# Designing a minibinder for 6,7-dimethyl-8-ribityllumazine synthase

The target is 6,7-dimethyl-8-ribityllumazine synthase from Gammaproteobacteria.

Target sequence: MYSVTVGLVKATWHAEAVDAFAISCGSALKSANRQLQVNTYSVPGVVEIPLFTKKLIQSQTVDIVVVAGLIADHGVYRHDFVASTVMDATMKVQMETGVPIIYGILTPQEFMSEGRAEFFKEHFIKKGQEAARSVLTTLDNERLLAGLLKQTG

Starting binder: GFAELVRAFEENRDDYDALAEILQRLIDLFIQGSNDPDGELAELNQIVFTIYLVKVRMDELAAEAARQ

The predicted pose of the binder on its target:
């Protein structure tokens, strides 16, 4: 059985929520398949994720990437504009490199409001578990596609 | 919802202004899903990929207009 390496790239802004996602995702992956390697990388903020992910993929050390982060609704730019830009840049990396990227950069409204950060911690734990399931499904599909390409190639 | 926006994208793929409206609605839908504890991450990822596809199409239309 091959050892598959998951690259988990996380932003350090709002670390408590983002870490809840990353820890939950990594734990769920290891529980599902102990032979998965999960390598975690930290970047300062979500805007650094697309370029770091591109370079990580180019290093040929990961088979799939999960990106994790949080875009708050009180930043310098409008949060929806930042979110759209990071989404676009991240998907361009996926399409250019052919390496799947599971997108876990959330943009909750009112995150900075009193009490909302703790409310969202449980939410991010759940999303981390879902990201792990998405990784596993994506890896199964990659194996299916590899078989199909050998048949036609 | 999301299915309606996907259909709108298919029906308006040559209308830059309509695509810009669809793009904004997809972003709003992603933000709504980011706040929904019962929303599934897989569905959010489908929205993100659709946003990418709309932006690619808008870029193609803009490039075609610049050549004219």
């Amino acid at each position: 059985m091959y050892s598959v390496t998951v690259g988990l790239v996380k932003a350090t802004w709002h670390a408590e929520a983002v870490d809840a996602f990353a820890i939950s995702c990594g734990s769920a992956l290891k529980s599902a398949n102990r032979q998965l390697q999960v390598n975690t990388y930290s970047v300062p903020g979500v805007v650094e994720i697309p370029l770091f992910t591109k370079k990580l993929i180019q290093s040929q050390t990961v088979d799939i990437v999960v990106v994790a982060g949080l875009i708050a609704d009180h930043g310098v730019y409008r949060h929806d504009f930042v979110a759209s830009t990071v989404m676009d840049a991240t998907m361009k990396v996926q399409m250019e490199t052919g390496v799947p990227i599971i997108y876990g950069i959330l943009t909750p409204q009112e995150f900075m409001s009193e009490g909302r950060a703790e409310f969202f911690k449980e939410h991010f734990i759940k999303k981390g578990q879902e990201a792990a399931r998405s990784v596993l499904t994506t890896l199964d599909n990659e194996r299916l596609l590899a078989g199909l390409l050998k048949q036609t190639g | 919802g999301f299915a309606e926006l996907v259909r709108a994208f298919e029906e308006n793929r040559d209308d830059y202004d309509a695509l810009a409206e669809i793009l904004q609605r997809l972003i709003d839908l992603f933000i709504q899903g980011s706040n929904d504890p019962d929303g599934e991450l897989a569905e959010l990822n489908q929205i993100v990929f659709t946003i990418y596809l709309v932006k690619v199409r808008m870029d193609e239309l803009a490039a075609e207009a610049a050549r004219q």

All structures and binding outcomes here are computational estimates, and none has been measured.

## 1. L23R

Does L23R in the binder bring stronger binding than the incumbent, the best design so far? No, predicted binding weakens sharply. Leu23, in helix 2, has no steady target contact, yet arginine leaves the binder without a reliable pose. The contacts do not explain why.

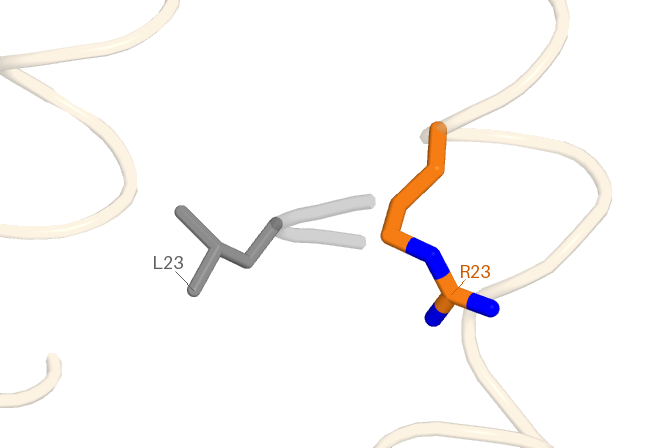
L23R overlaid on the earlier pose, with no target residue close enough to draw; close-ups show old side chains gray, new ones orange and target residues blue. The close-ups each come from a single predicted structure, whose polar contacts are dashed; the text follows the consensus of the predictions, so the two can differ.

## 2. E40D+N45Q

Can E40D+N45Q be regarded as beneficial? No, it is predicted to be detrimental. Loop residue Glu40 only grazes target Glu130, whereas Asp40 sits near it and may be repelled. In helix 3, Gln45 keeps Asn45's contacts with target Tyr103 and adds a backbone hydrogen bond to Ile101, but binder Pro37 loses its bond to target Lys126.

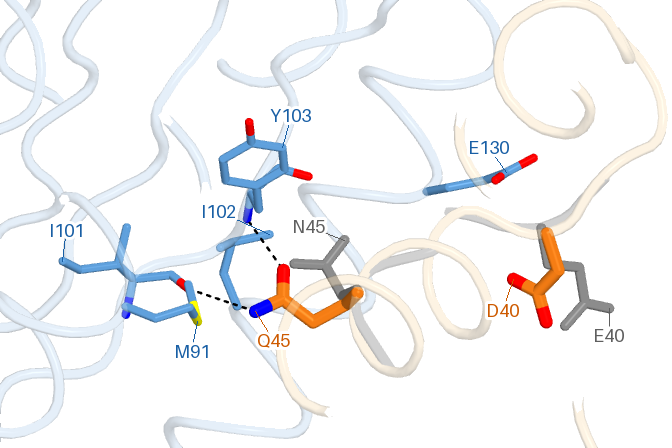
N45Q and E40D with target Ile101, Tyr103 and Glu130.

## 3. Q24H+N45L

Is binding enhanced by Q24H+N45L? No, it is greatly diminished in the prediction, with no dependable pose. Gln24 in helix 2 had hydrogen-bonded to target Asp80, and Asn45 to the backbone of target Tyr103. Leucine's side chain cannot make such a bond, which may contribute.

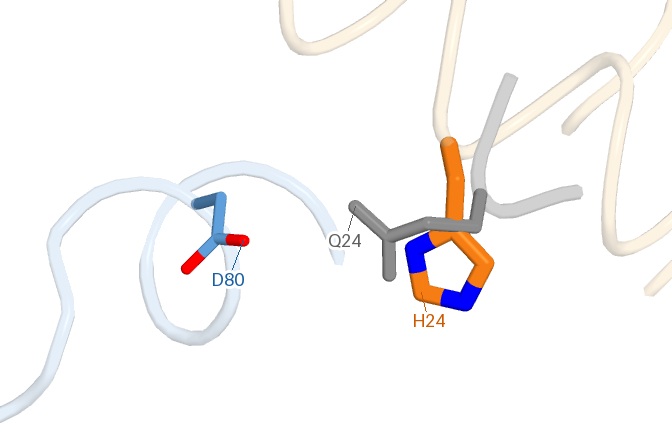
Q24H overlaid on the earlier pose, beside target Asp80.

## 4. F30W+L41V

Does F30W+L41V give stronger binding than the incumbent? No, modelled binding falls steeply and the pose becomes uncertain. Phe30 in helix 2 rests against target Met87, Tyr103 and Leu106, and Leu41 in helix 3 against Lys127, Glu130 and Ala131. Tryptophan may crowd the first site, or valine underfill the second.

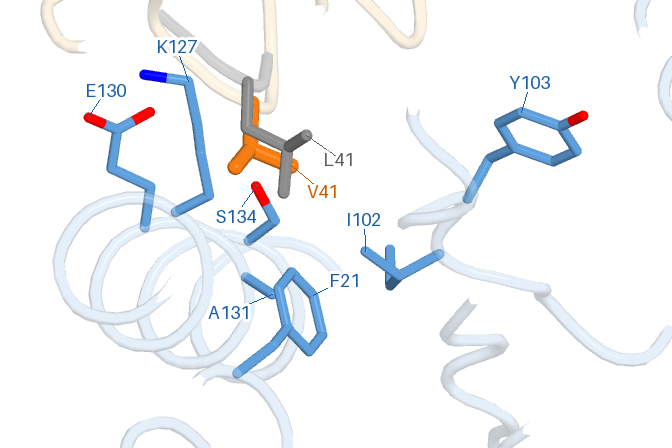
L41V overlaid on the earlier pose, with target residues including Lys127, Glu130 and Ala131.

## 5. E10A

Can E10A be considered helpful for engaging the target? Yes, it is predicted to help, and the variant becomes the incumbent. Position 10, in helix 1, has no steady target contact before or after, so the effect is presumably indirect. Binder Asn35 gains a hydrogen bond to target Arg116 and contact with Phe120, while binder Lys55 loses a bond to target Ser84.

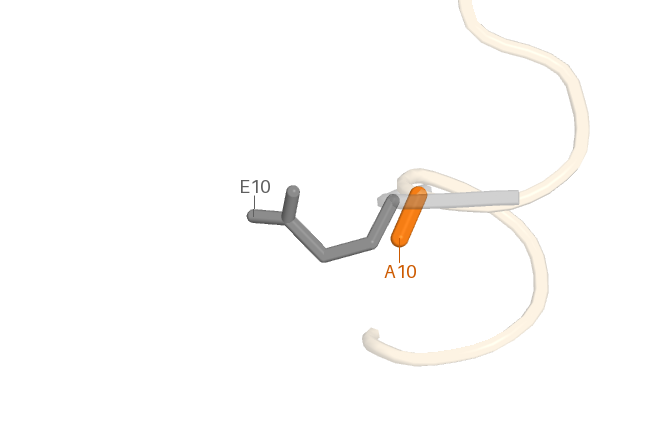
E10A, with no target residue near enough to draw.

## 6. Q24R+I27E+K55N

Is binding enhanced by Q24R+I27E+K55N? No, predicted binding is diminished. Arg24 loses Gln24's hydrogen bond to target Asp80. Glu27, in helix 2, bonds to target Ser84 but gives up Ile27's packing against Asp80. In helix 3, the shorter Asn55 hardly reaches target Asp88, where Lys55 had rested. These losses plausibly outweigh the new bond.

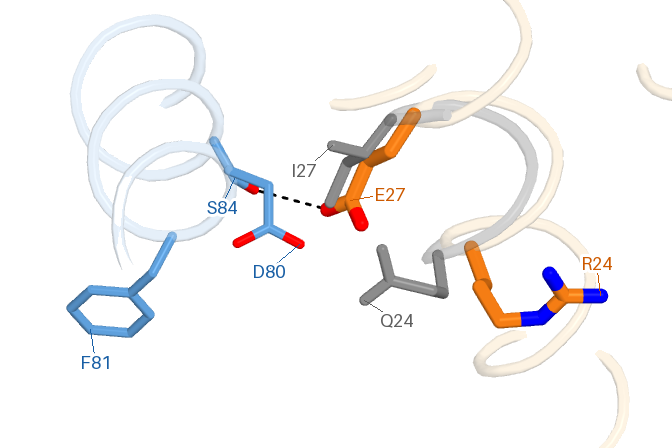
I27E and Q24R with target Asp80, Phe81 and Ser84.

## 7. E21V+L23R+F30H

Does E21V+L23R+F30H bring stronger binding than the incumbent? Yes, stronger binding is predicted, and all three helix 2 mutations carry forward. Val21, like Glu21, has no steady target contact. Arg23 now forms a salt bridge with target Asp88, while His30 keeps Phe30's contact with target Met87 but drops those with Tyr103 and Thr107. Since L23R fared badly alone in the starting binder, its value appears to depend on the surrounding sequence.

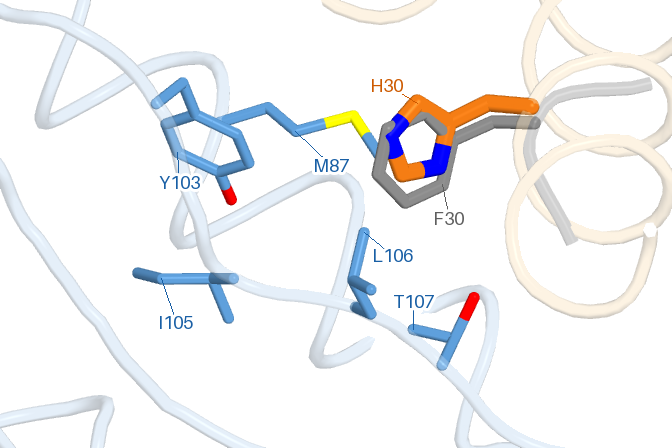
F30H with target residues including Met87, Tyr103 and Thr107.

## 8. P37L+I51T

Can P37L+I51T be regarded as beneficial? No, it is predicted to be highly detrimental, and no convincing pose emerges. The backbone of loop residue Pro37 had bonded to target Lys126, and Ile51 in helix 3 had leaned on target Met87. Leucine may loosen the loop, while threonine offers methionine less nonpolar surface.

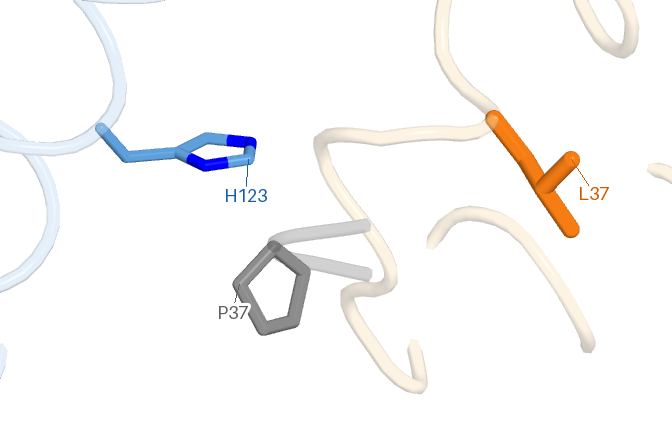
P37L overlaid on the earlier pose, near target His123.

## 9. S34Y+Y52D

Is binding enhanced by S34Y+Y52D? No, modelled binding drops sharply, leaving no trustworthy pose. Ser34 in helix 2 fits against target Leu106 and Thr107 and bonds to the latter's backbone, so tyrosine may be too large. Tyr52 in helix 3 covers target Asp88, Met91, Lys92 and Met95, where aspartate would bring charge and little surface.

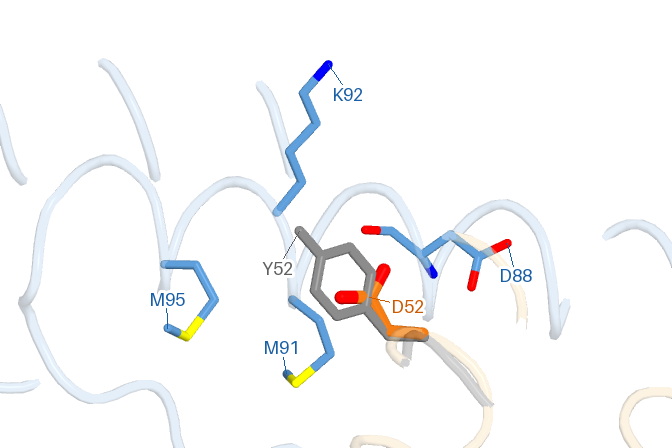
Y52D overlaid on the earlier pose, with target Asp88, Met91, Lys92 and Met95.

## 10. I31L+N35D+P37L

Does I31L+N35D+P37L strengthen binding? No, predicted binding is far weaker, with no settled pose. In helix 2, Ile31 contacts target Asp80, Thr107 and Gln109, and Asn35 bonds to the backbone of the latter two. Aspartate lacks asparagine's side-chain hydrogen-bond donor, though reshaping position 31 or again removing Pro37 could also matter.

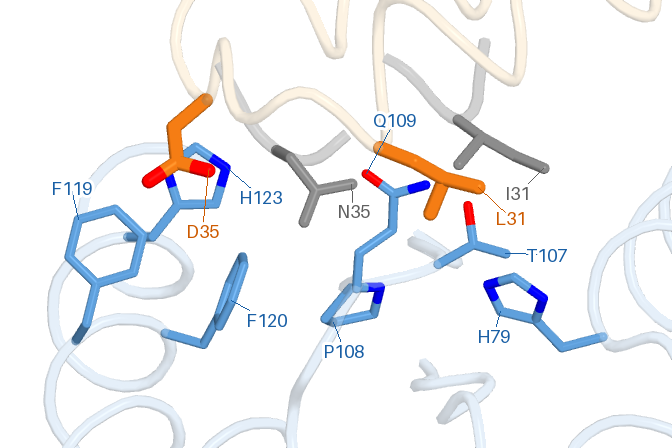
N35D and I31L overlaid on the earlier pose, with target residues including Thr107, Pro108 and Gln109.

## 11. R23N+Q24Y+I27T

Can R23N+Q24Y+I27T be considered helpful? No, it is expected to be very harmful, and the binder cannot be reliably placed. Asparagine cannot reproduce Arg23's salt bridge with target Asp88. The variant also replaces Gln24, which bonds to target Asp80, and Ile27, which lies against Asp80 and Ser84, so the cause could be shared.

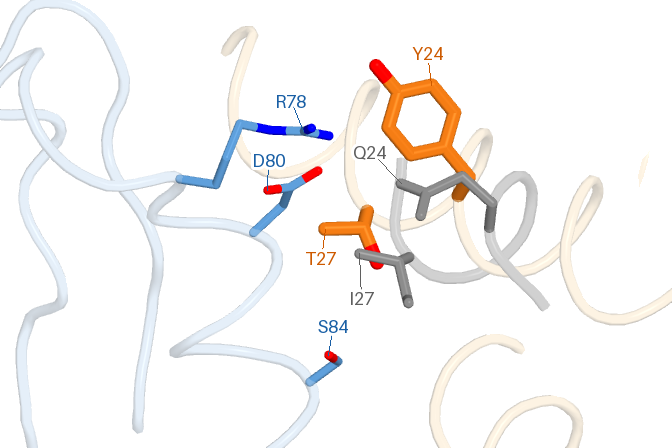
Q24Y and I27T overlaid on the earlier pose, with target Arg78, Asp80 and Ser84.

## 12. S34N+V48L+F49W

Is binding enhanced by S34N+V48L+F49W? No, it is greatly diminished in the model, and the pose is doubtful. Ser34 nestles against target Thr107. In helix 3, Val48 meets target Met87, Met91 and Tyr103, and Phe49 meets Met91 and Met95. All three replacements are larger, suggesting crowding.

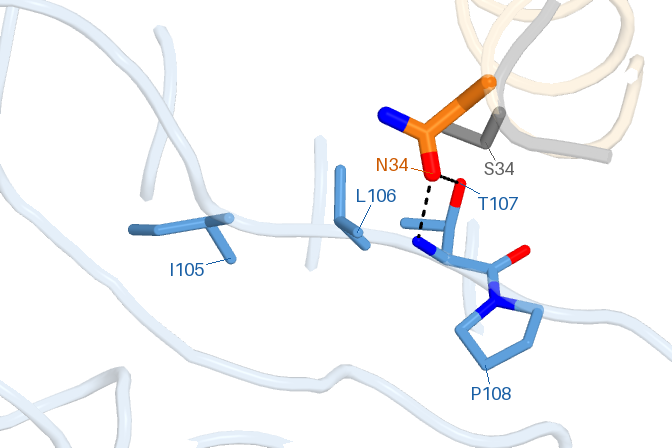
S34N with target Ile105, Leu106, Thr107 and Pro108.

## 13. E40D+F49E+Y52M

Does E40D+F49E+Y52M bring stronger binding? No, predicted binding weakens greatly. Asp40, like the incumbent's Glu40, sits near negatively charged target Glu130. Glu49 only brushes target Met91 and Gln94, losing Phe49's packing against the methionines. Met52 retains target Met91 and Met95 but loses Asp88 and Lys92. Removing both aromatic rings probably leaves this nonpolar patch poorly covered.

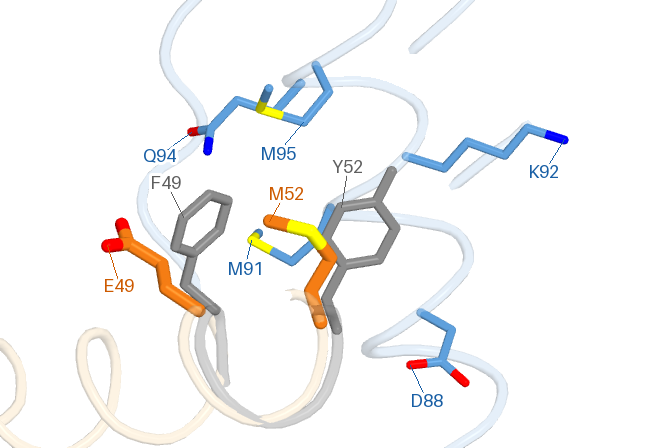
Y52M and F49E with target residues including Met91, Gln94 and Met95.

## 14. E40L+I51V

Can E40L+I51V be regarded as beneficial? No, it is predicted to be strongly detrimental, with no credible pose. Leu40 removes a like charge beside target Glu130, but valine may be too short to keep Ile51's contact with target Met87. Neither mutation's effect is isolated.

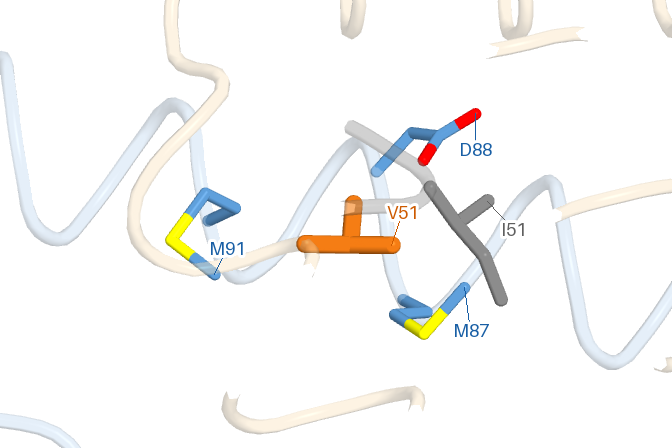
I51V with target Met87, Asp88 and Met91.

## 15. N35I+L44Y

Is binding enhanced by N35I+L44Y? No, computed binding is much diminished. In helix 3, Leu44 scarcely reaches target Leu106, whereas Tyr44 rests against it and bonds to the Ile105 backbone. Ile35 still touches target Pro108 and Phe120 but loses Asn35's bonds to the Thr107 and Gln109 backbone. That loss may dominate, although binder Tyr52 also slips off target Met95.

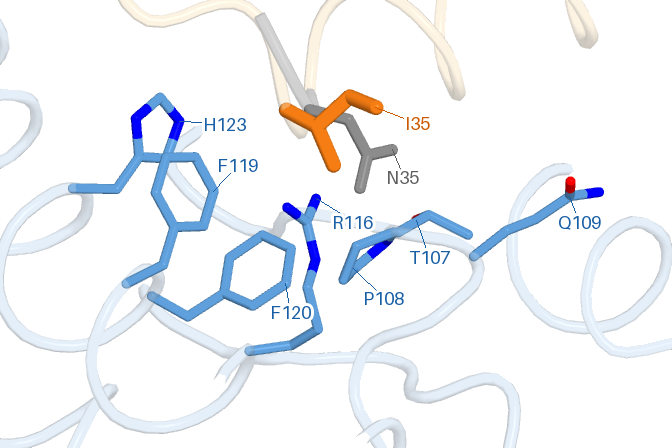
N35I with target residues including Thr107, Pro108, Gln109 and Phe120.

## 16. V48N

Does V48N give stronger binding than the incumbent? No, predicted binding falls steeply, and no reliable pose remains. Val48 sits among target Met87, Met91 and Tyr103. This single mutation suggests that the site needs a nonpolar side chain, as a buried amide would find few hydrogen-bond partners.

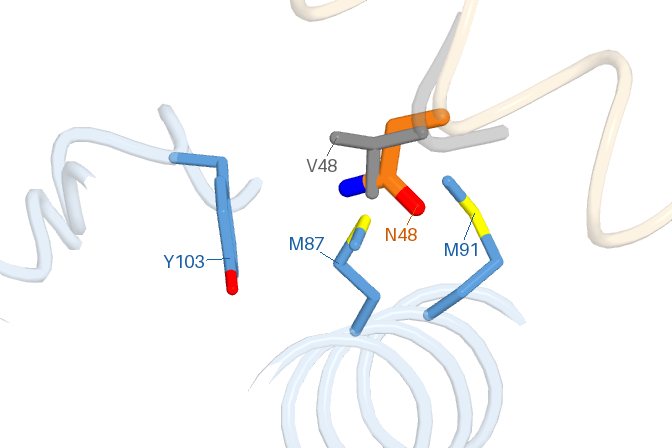
V48N with target Met87, Met91 and Tyr103.

## 17. S34Q+N35I+Y52E

Can S34Q+N35I+Y52E be considered helpful? No, it is predicted to be very harmful, and the pose is unresolved. Glutamine may crowd Ser34's site at target Thr107, and isoleucine cannot make Asn35's hydrogen bonds. Glutamate would replace Tyr52's broad packing with a negative charge near target Asp88.

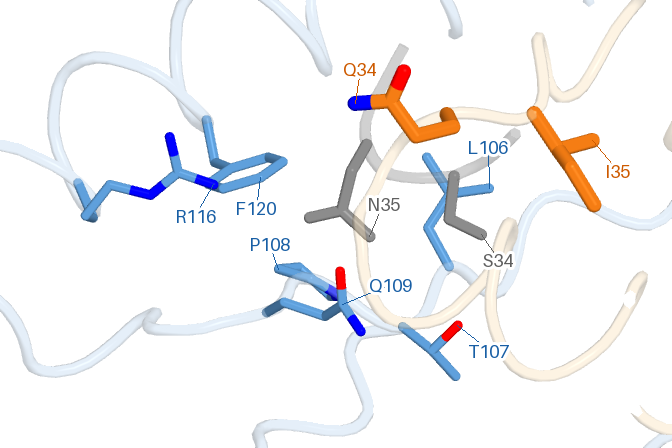
N35I and S34Q overlaid on the earlier pose, with target residues including Thr107, Pro108 and Gln109.

## 18. Q32R+G39A

Is binding enhanced by Q32R+G39A? Yes, predicted binding is enhanced, and both mutations are kept. Position 32, in helix 2, has no steady target contact either way. Ala39 keeps Gly39's backbone bond to target Lys127 and may stiffen the loop. Binder His30 gains a bond to target Thr107, and binder Ile31 and Ser34 reach target His79 and Pro108, respectively. Binder Asn35 loses its contacts with target Thr107 and Phe120.

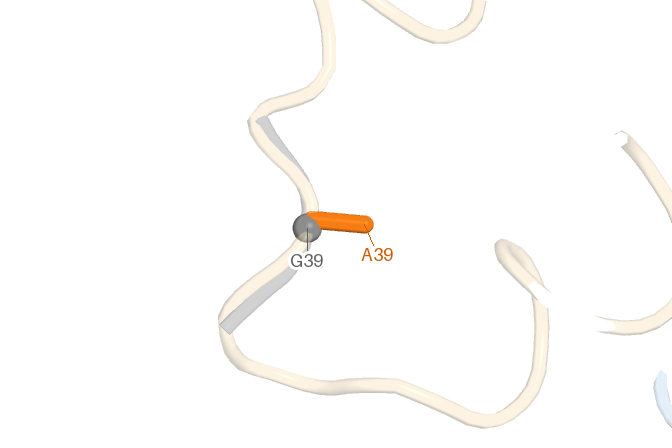
G39A, with no target residue near enough to draw.

## What this target wants from a binder

The best design carries E10A+E21V+L23R+F30H+Q32R+G39A. It has a confidently modelled interface and is predicted to bind far better than the starting binder.

Final binder: GFAELVRAFAENRDDYDALAVIRQRLIDLHIRGSNDPDAELAELNQIVFTIYLVKVRMDELAAEAARQ

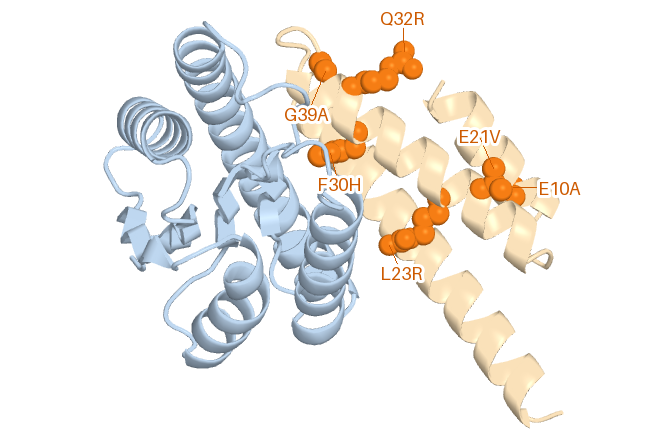
The final complex, with the target pale blue, the binder pale orange and side chains that differ from the start as orange spheres.

The predictions favor nonpolar and aromatic side chains on binder helix 3. Val48, Phe49, Ile51 and Tyr52 cover the target surface around Met87, Met91 and Met95, with the clearest evidence for Val48. Nearby, binder Leu41 rests against target Ala131, and binder Asn45 bonds to the target Tyr103 backbone.

On helix 2, they favor small Ser34 and hydrogen-bonding Asn35 against the target's Thr107 to Gln109 loop, with Gln24, Ile27 and Ile31 around target Asp80. Binder Arg23 pairs with target Asp88, but was favored only in a design also carrying Ala10, Val21 and His30. In the binder's loop, Pro37, Asp38 and Ala39 hold target Lys126 and Lys127 through backbone bonds and a salt bridge.

The predictions argue against polar or acidic replacements in the helix 3 patch, larger residues at position 34, and losing Asn35 or Pro37. Most of these warnings come from combined mutations, so they are less certain for any one position.